Swapping side chains in a minibinder for SecB

The target is the preprotein translocase subunit SecB from Lactobacillus, and the sequence used may be just one domain of it. Its binding site is a largely helical surface, bordered by loops and a strand near the N-terminus. The binder is a three-helix protein of 69 residues.

Target sequence: MAALEFKNYIVNDVSYIKNKYFDNSEKRINLRPVFNADFKIDKNNIQVKLNVLVGSLEDKKVPFKVECEIIGEFIYDEDQNDTEISKETIIKNNTVAILYPYVRQLIASITQQSNEYPTYILPTINVARVLEKQNKK

Starting binder: SKEEKLEKFVLNFLRSLIKKGLPKENILEAFKMIDIEVFAEEFGVSKKKAKKVFKKIEKKLLKMLKENQ

Every structure and binding effect described here is computed, and none is measured in a laboratory. Each mutant is made from the best design so far, called the incumbent, and compared with it. Swaps are always in the binder.

Mutant 1. Asn26, in the binder's second helix, rests on target Pro101 and hydrogen-bonds to target Gln105. What does swapping Asn26 to Glu do? Prediction: The modelled interaction gets weaker, and the starting design remains the incumbent. Glu26 touches target Tyr102 in place of both former partners, and a few contacts shift elsewhere. The lost hydrogen bond may matter, as may the cost of holding a charge against a fairly nonpolar patch.

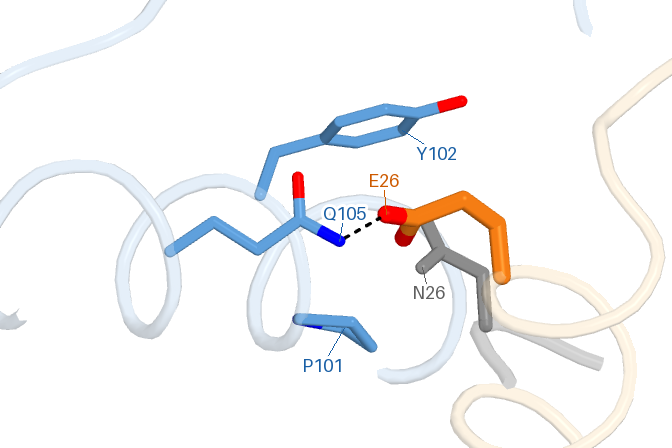
Asn26 to Glu beside target Pro101, Tyr102 and Gln105, with the old side chain gray, the new one orange and target residues blue. These views use one predicted model apiece and draw its polar contacts as dashes; a bond that most other predictions lack is treated as absent in the text.

Mutant 2. One helical turn along, binder Ala30 lies against target Ala97. How does Ala30 to Phe fare? Prediction: It ranks far lower and is dropped. The calculation finds no reliable placement for the binder, so new contacts cannot be described. Two facing alanines suggest a close approach with little room for a ring.

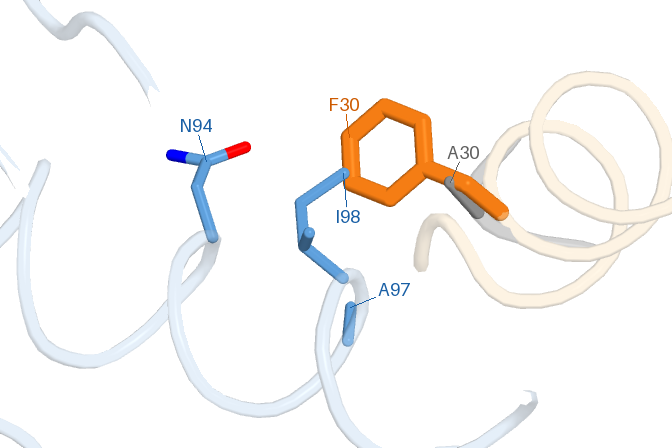
Ala30 to Phe, with target Asn94, Ala97 and Ile98.

Mutant 3. Binder Phe9 sits among target Thr83, Ile85 and Ile90, while Leu17 touches target Ile98 and Glu42 touches target Ile85. What follows from Phe9 to Lys, Leu17 to Met and Glu42 to Thr? Prediction: The calculation strongly disfavors the set, and the incumbent stays. The bound arrangement becomes uncertain. Putting a charged lysine into a hydrophobic cluster is a plausible cause, though none of these swaps is tested alone.

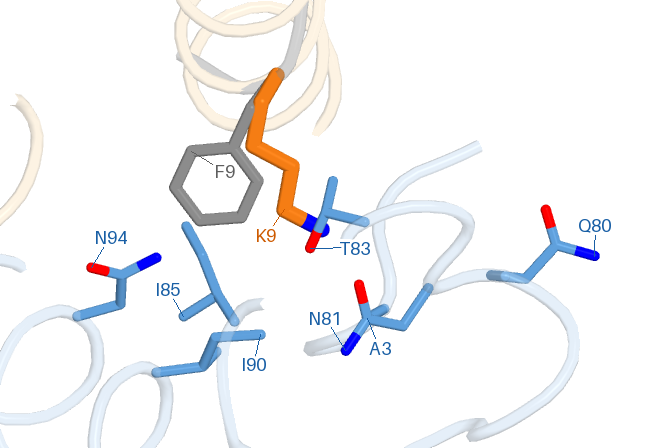
Phe9 to Lys, laid onto the incumbent's pose near target Thr83, Ile85, Ile90 and Asn94.

Mutant 4. Binder Lys8 forms a salt bridge with target Asp82, Lys19 has no lasting partner, and Ala30 meets target Ala97. What about Lys8 to Ser, Lys19 to Trp and Ala30 to Arg? Prediction: The modelled interaction gets much weaker, and all three are discarded. No dependable complex emerges. Crowding at position 30 would fit the earlier phenylalanine result, but removing the salt bridge or adding tryptophan could also contribute.

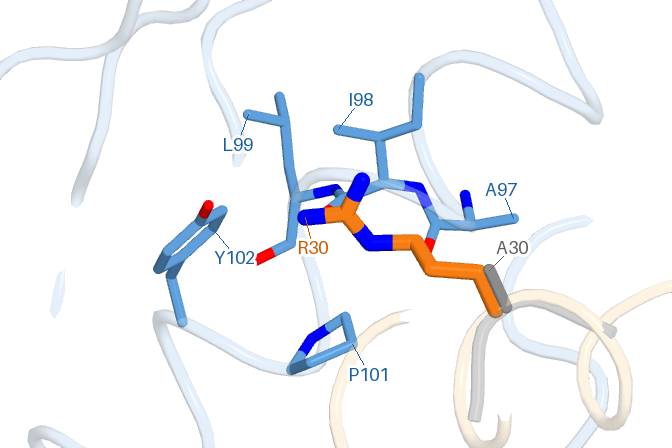
Ala30 to Arg, superimposed on the incumbent's pose beside target Ala97, Ile98, Pro101 and Tyr102.

Mutant 5. Met33, late in the binder's second helix, contacts target Ala97, Tyr100 and Val127. What is the effect of Met33 to Phe? Prediction: This mutant ranks lower, so methionine stays. Phe33 keeps those partners and also reaches target Ile125 and Asn126, so the contacts alone do not explain the decline. A bulky, rigid ring may fit less comfortably even while touching more of the target.

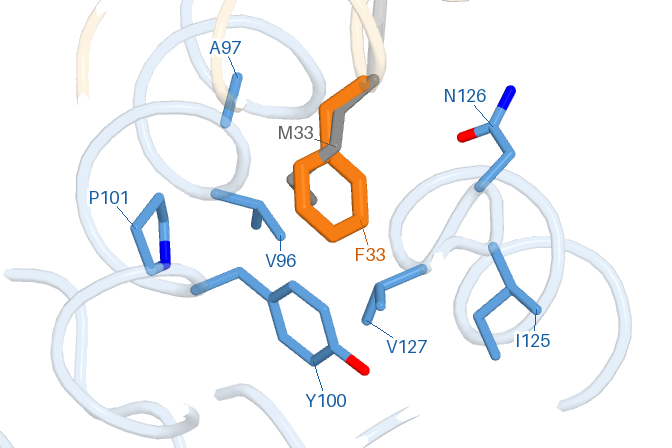
Met33 to Phe among target Ala97, Tyr100, Ile125, Asn126 and Val127.

Mutant 6. Binder Phe9 lies on target Thr83, Ile85 and Ile90. Binder Lys20 and Leu22 both touch target Phe6, and Lys20 also rests on target Lys7 and hydrogen-bonds to its backbone. How do Phe9 to Tyr, Lys20 to Arg and Leu22 to Ile compare? Prediction: They are disfavored by the calculation and are not kept. Tyr9 retains the ring's contacts and adds a hydrogen bond to target Asn94, Arg20 bonds to the backbone of target Phe6 and Lys7, and Ile22 still meets target Phe6. Nothing here clearly accounts for the loss, though new hydrogen bonds may fail to repay the cost of taking polar groups out of water.

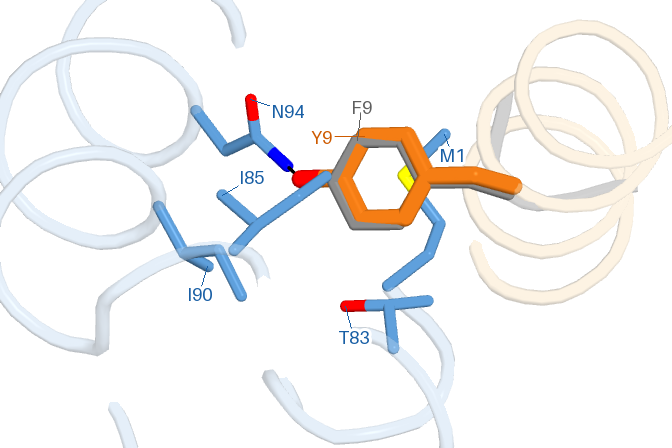
Phe9 to Tyr, with target Thr83, Ile85, Ile90 and Asn94.

Mutant 7. Binder Glu29 touches target Pro101 and pairs with target Arg104. Binder Asp35, in a loop, bonds to target Asn126 and Arg129, and Phe39 covers target Ile85, Thr89 and Asn93. What comes of Glu29 to Tyr, Asp35 to Glu and Phe39 to Trp? Prediction: The modelled interaction weakens, leaving the incumbent in place. Glu35 and Trp39 keep the old partners. Tyr29 adds contacts with target Tyr100 and Thr124 but trades the salt bridge for hydrogen bonds, and binder Asn26 loses its bond to target Gln105. The missing charge pair is one possible reason, and the added bulk is another.

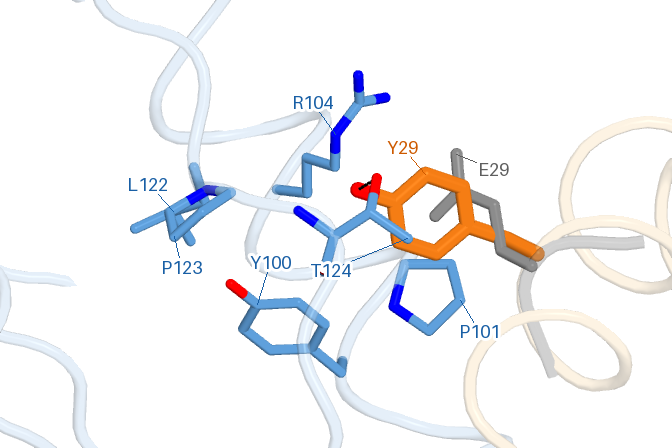
Glu29 to Tyr near target Tyr100, Pro101, Arg104 and Thr124.

Mutant 8. Binder Asn26 meets target Pro101 and Gln105, Met33 meets target Ala97, Tyr100 and Val127, and Glu37 forms a salt bridge with target Arg129. What happens with Asn26 to Ile, Met33 to Val and Glu37 to Asp? Prediction: The modelled interaction gets stronger, and this mutant becomes the incumbent. Ile26 lies across target Pro101 and Tyr102, Val33 keeps methionine's partners, and Asp37 only grazes target Arg129. Compact hydrophobic side chains may suit this face well enough to outweigh the lost polar bonds and some packing lost elsewhere, but the credit belongs to the set.

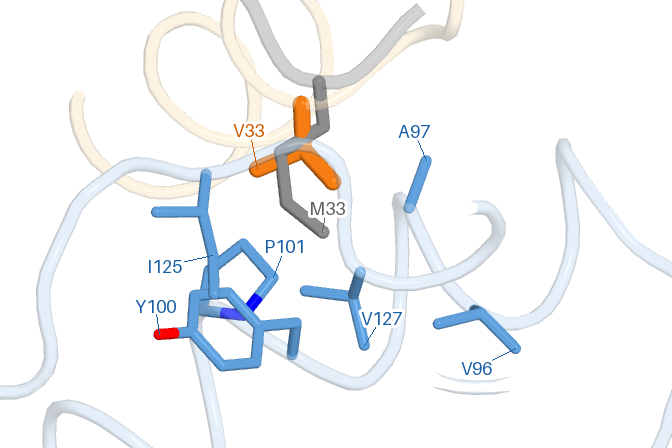
Met33 to Val, with target Ala97, Tyr100, Ile125 and Val127.

Mutant 9. With binder Ile26 now on target Pro101 and Tyr102, what does Ile26 to Glu bring? Prediction: It ranks far lower, so isoleucine is retained. The binder can no longer be placed with confidence. Glutamate loses to both asparagine and isoleucine here, which suggests that this patch tolerates a negative charge poorly.

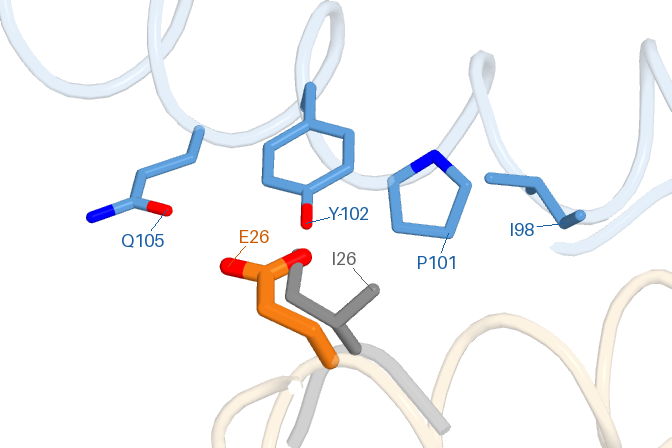
Ile26 to Glu beside target Ile98, Pro101, Tyr102 and Gln105.

Mutant 10. Binder Val33 nestles against target Ala97, Tyr100 and Val127. How is Val33 to His received? Prediction: The calculation disfavors it, and valine stays. His33 still touches target Ala97 and Tyr100 but exchanges target Val127 for Thr124, which binder Lys32 stops touching. Together with the phenylalanine result, this suggests that rings fit the spot poorly.

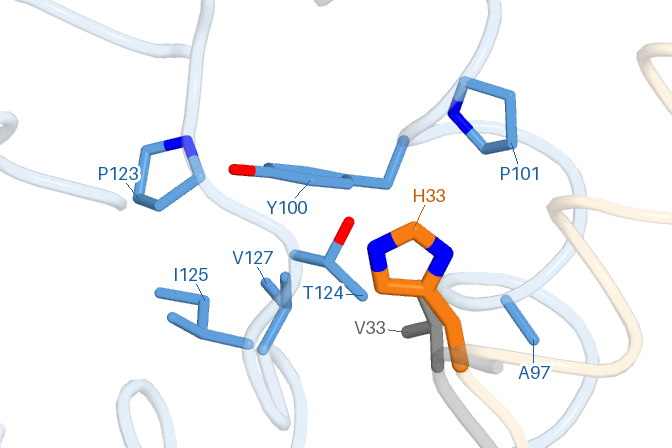
Val33 to His among target Ala97, Tyr100, Thr124 and Val127.

Mutant 11. Val38, in the binder's third helix, only brushes target Thr89, Asn93 and Arg129. Where does Val38 to Lys rank? Prediction: It ranks higher, and Lys38 joins the incumbent. The lysine settles against target Thr89, while binder Val33 loses touch with target Val127. The longer side chain probably spans a gap that valine cannot, with its charged tip free to remain in water.

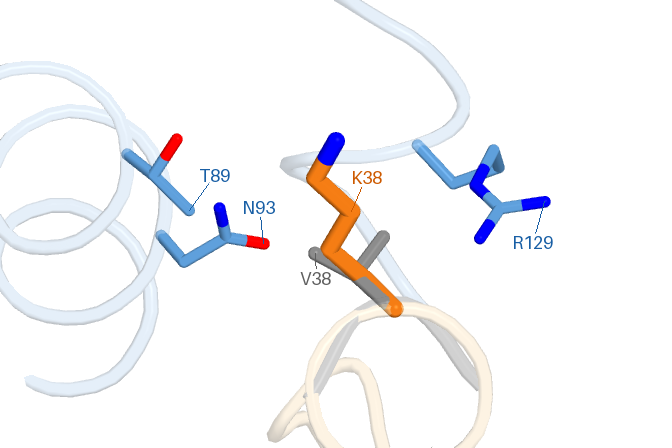
Val38 to Lys, with target Thr89, Asn93 and Arg129.

Mutant 12. Farther along that helix, binder Phe43 leans on Thr83 and Ile85 in a target loop. What does Phe43 to Ile change? Prediction: The swap is favored by the calculation and carried forward. Ile43 keeps both partners. Elsewhere, binder Lys5 gains contact with target Thr83 and a salt bridge with target Glu84, and binder Ala30 regains its contact with target Ala97. The smaller hydrophobic side chain may let the binder seat more closely.

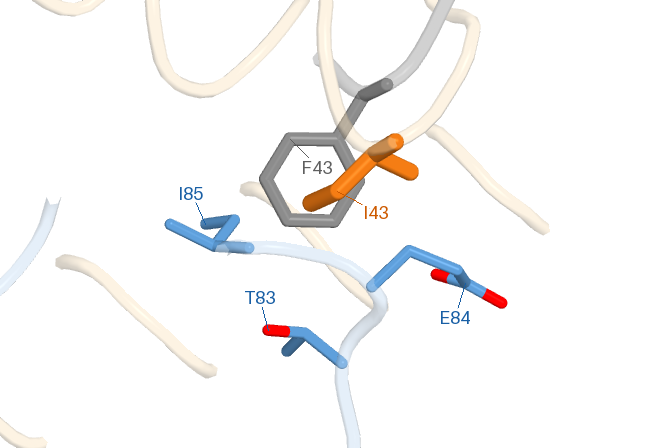
Phe43 to Ile beside target Thr83, Glu84 and Ile85.

Mutant 13. Binder Lys20 bonds to the backbone of target Lys7, and Glu29 engages target Pro101, Arg104 and Thr124. Binder Glu42 now lies on target Ile85 and hydrogen-bonds to target Thr89 and the Ser86 backbone. What results from Lys20 to Glu, Glu29 to Lys and Glu42 to Ala? Prediction: The modelled interaction gets far weaker, and the incumbent stands. There is no trustworthy structure to inspect. Lys29 would probably repel target Arg104, and alanine cannot make glutamate's side-chain hydrogen bonds, but each swap's share is unknown.

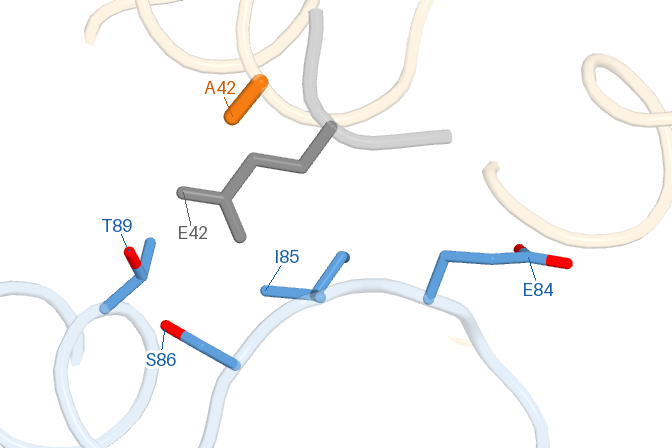
Glu42 to Ala, overlaid on the incumbent's pose near target Glu84, Ile85, Ser86 and Thr89.

Mutant 14. Binder Ile26 covers target Pro101 and Tyr102, and Asp37 has no regular partner. Binder Asp35 bonds to target Asn126 and Arg129 and, through its own backbone, to target Asn93. How do Ile26 to Asn, Asp35 to Glu and Asp37 to Asn fare? Prediction: The combination ranks lower and is set aside. Asn26 touches only target Pro101. Glu35 keeps the side-chain bonds but loses the backbone one, and Asn37 remains unengaged. Reduced hydrophobic cover or a shifted loop could each be responsible.

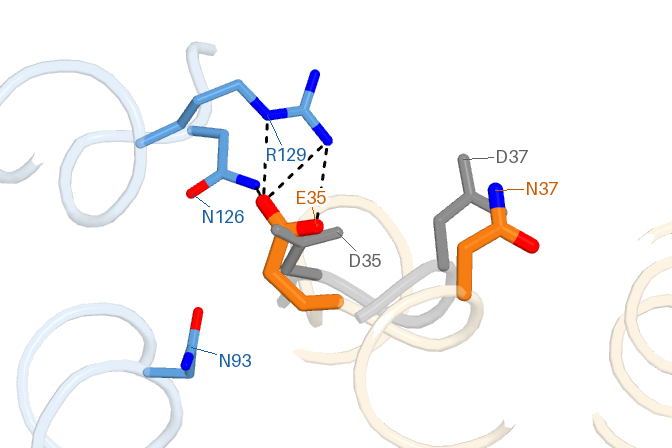
Asp35 to Glu and Asp37 to Asn, with target Asn93, Asn126 and Arg129.

Mutant 15. In the third helix, binder Phe39 spans target Ile85, Thr89 and Asn93. What is the effect of Phe39 to Val? Prediction: The modelled interaction gets weaker, so the ring is kept. Val39 reaches only target Ile85, while binder Ile43 loses target Thr83 and binder Val33 loses target Ile125. Valine appears too short to fill the space between the target's loop and helix.

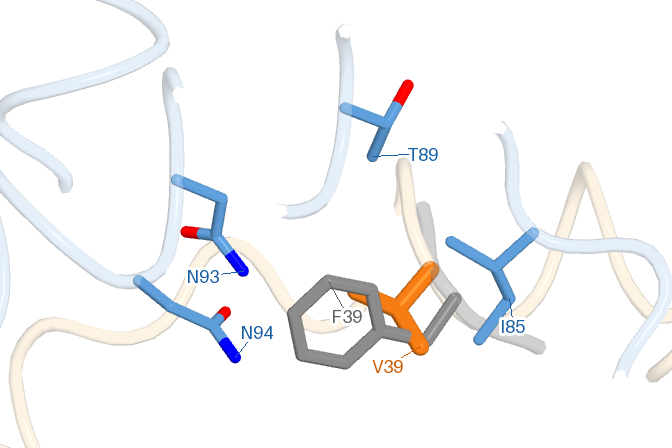
Phe39 to Val near target Ile85, Thr89, Asn93 and Asn94.

Mutant 16. Ile34, in the loop after the binder's second helix, makes only glancing contact with target Ala97. What does Ile34 to Met do? Prediction: The ranking is essentially unchanged, and the incumbent keeps isoleucine. Met34 skims target Asn94, Ala97 and Asn126, and binder Ala30 loses its contact with target Ala97. Neither side chain engages firmly, which may be why the choice matters little.

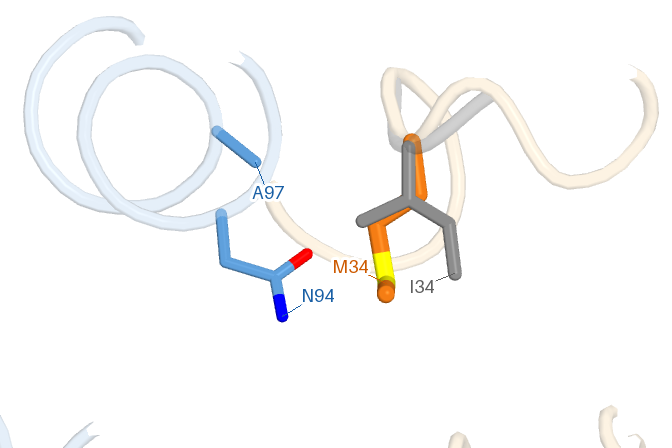
Ile34 to Met beside target Asn94 and Ala97.

The best design overall is mutant 12, which ranks far higher than the start and has a confidently predicted interface. It carries Asn26 to Ile, Met33 to Val, Glu37 to Asp, Val38 to Lys and Phe43 to Ile.

Final binder: SKEEKLEKFVLNFLRSLIKKGLPKEIILEAFKVIDIDKFAEEIGVSKKKAKKVFKKIEKKLLKMLKENQ

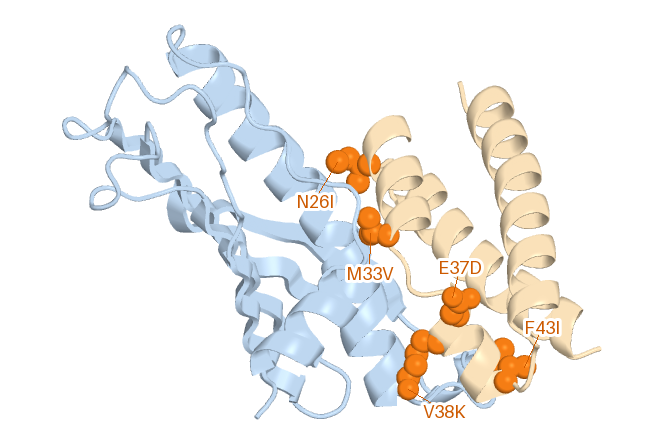
The final complex, with the target pale blue, the binder pale orange and side chains that differ from the start as orange spheres.

What does this target want from a binder? The predictions favor well-fitted hydrophobic side chains on two patches. Around target Thr83, Ile85, Thr89 and Ile90, the best design uses Phe9, Phe39 and Ile43, with Lys38 reaching in alongside. Size preferences are local: phenylalanine is favored over valine at binder position 39, yet isoleucine over phenylalanine at 43. Along the target helix from Ala97 to Tyr102, the favored binder presents compact Ile26, Ala30 and Val33, with Phe13 and Leu17 against target Ile98.

Around these patches, the preferred model matches charges. Binder Glu29 and Asp35 face target Arg104 and Arg129, while binder Lys5 and Lys8 face target Glu84 and Asp82. Binder Lys20 and Glu42 hydrogen-bond to the target backbone. No single swap tests these polar links, so their individual worth is inferred.

The predictions argue against glutamate at binder position 26, bulk at 30 and rings at 33. Less directly, they argue against a charge at 9 and reversed charges at 20 and 29. Additional contacts or hydrogen bonds do not by themselves bring stronger predicted binding.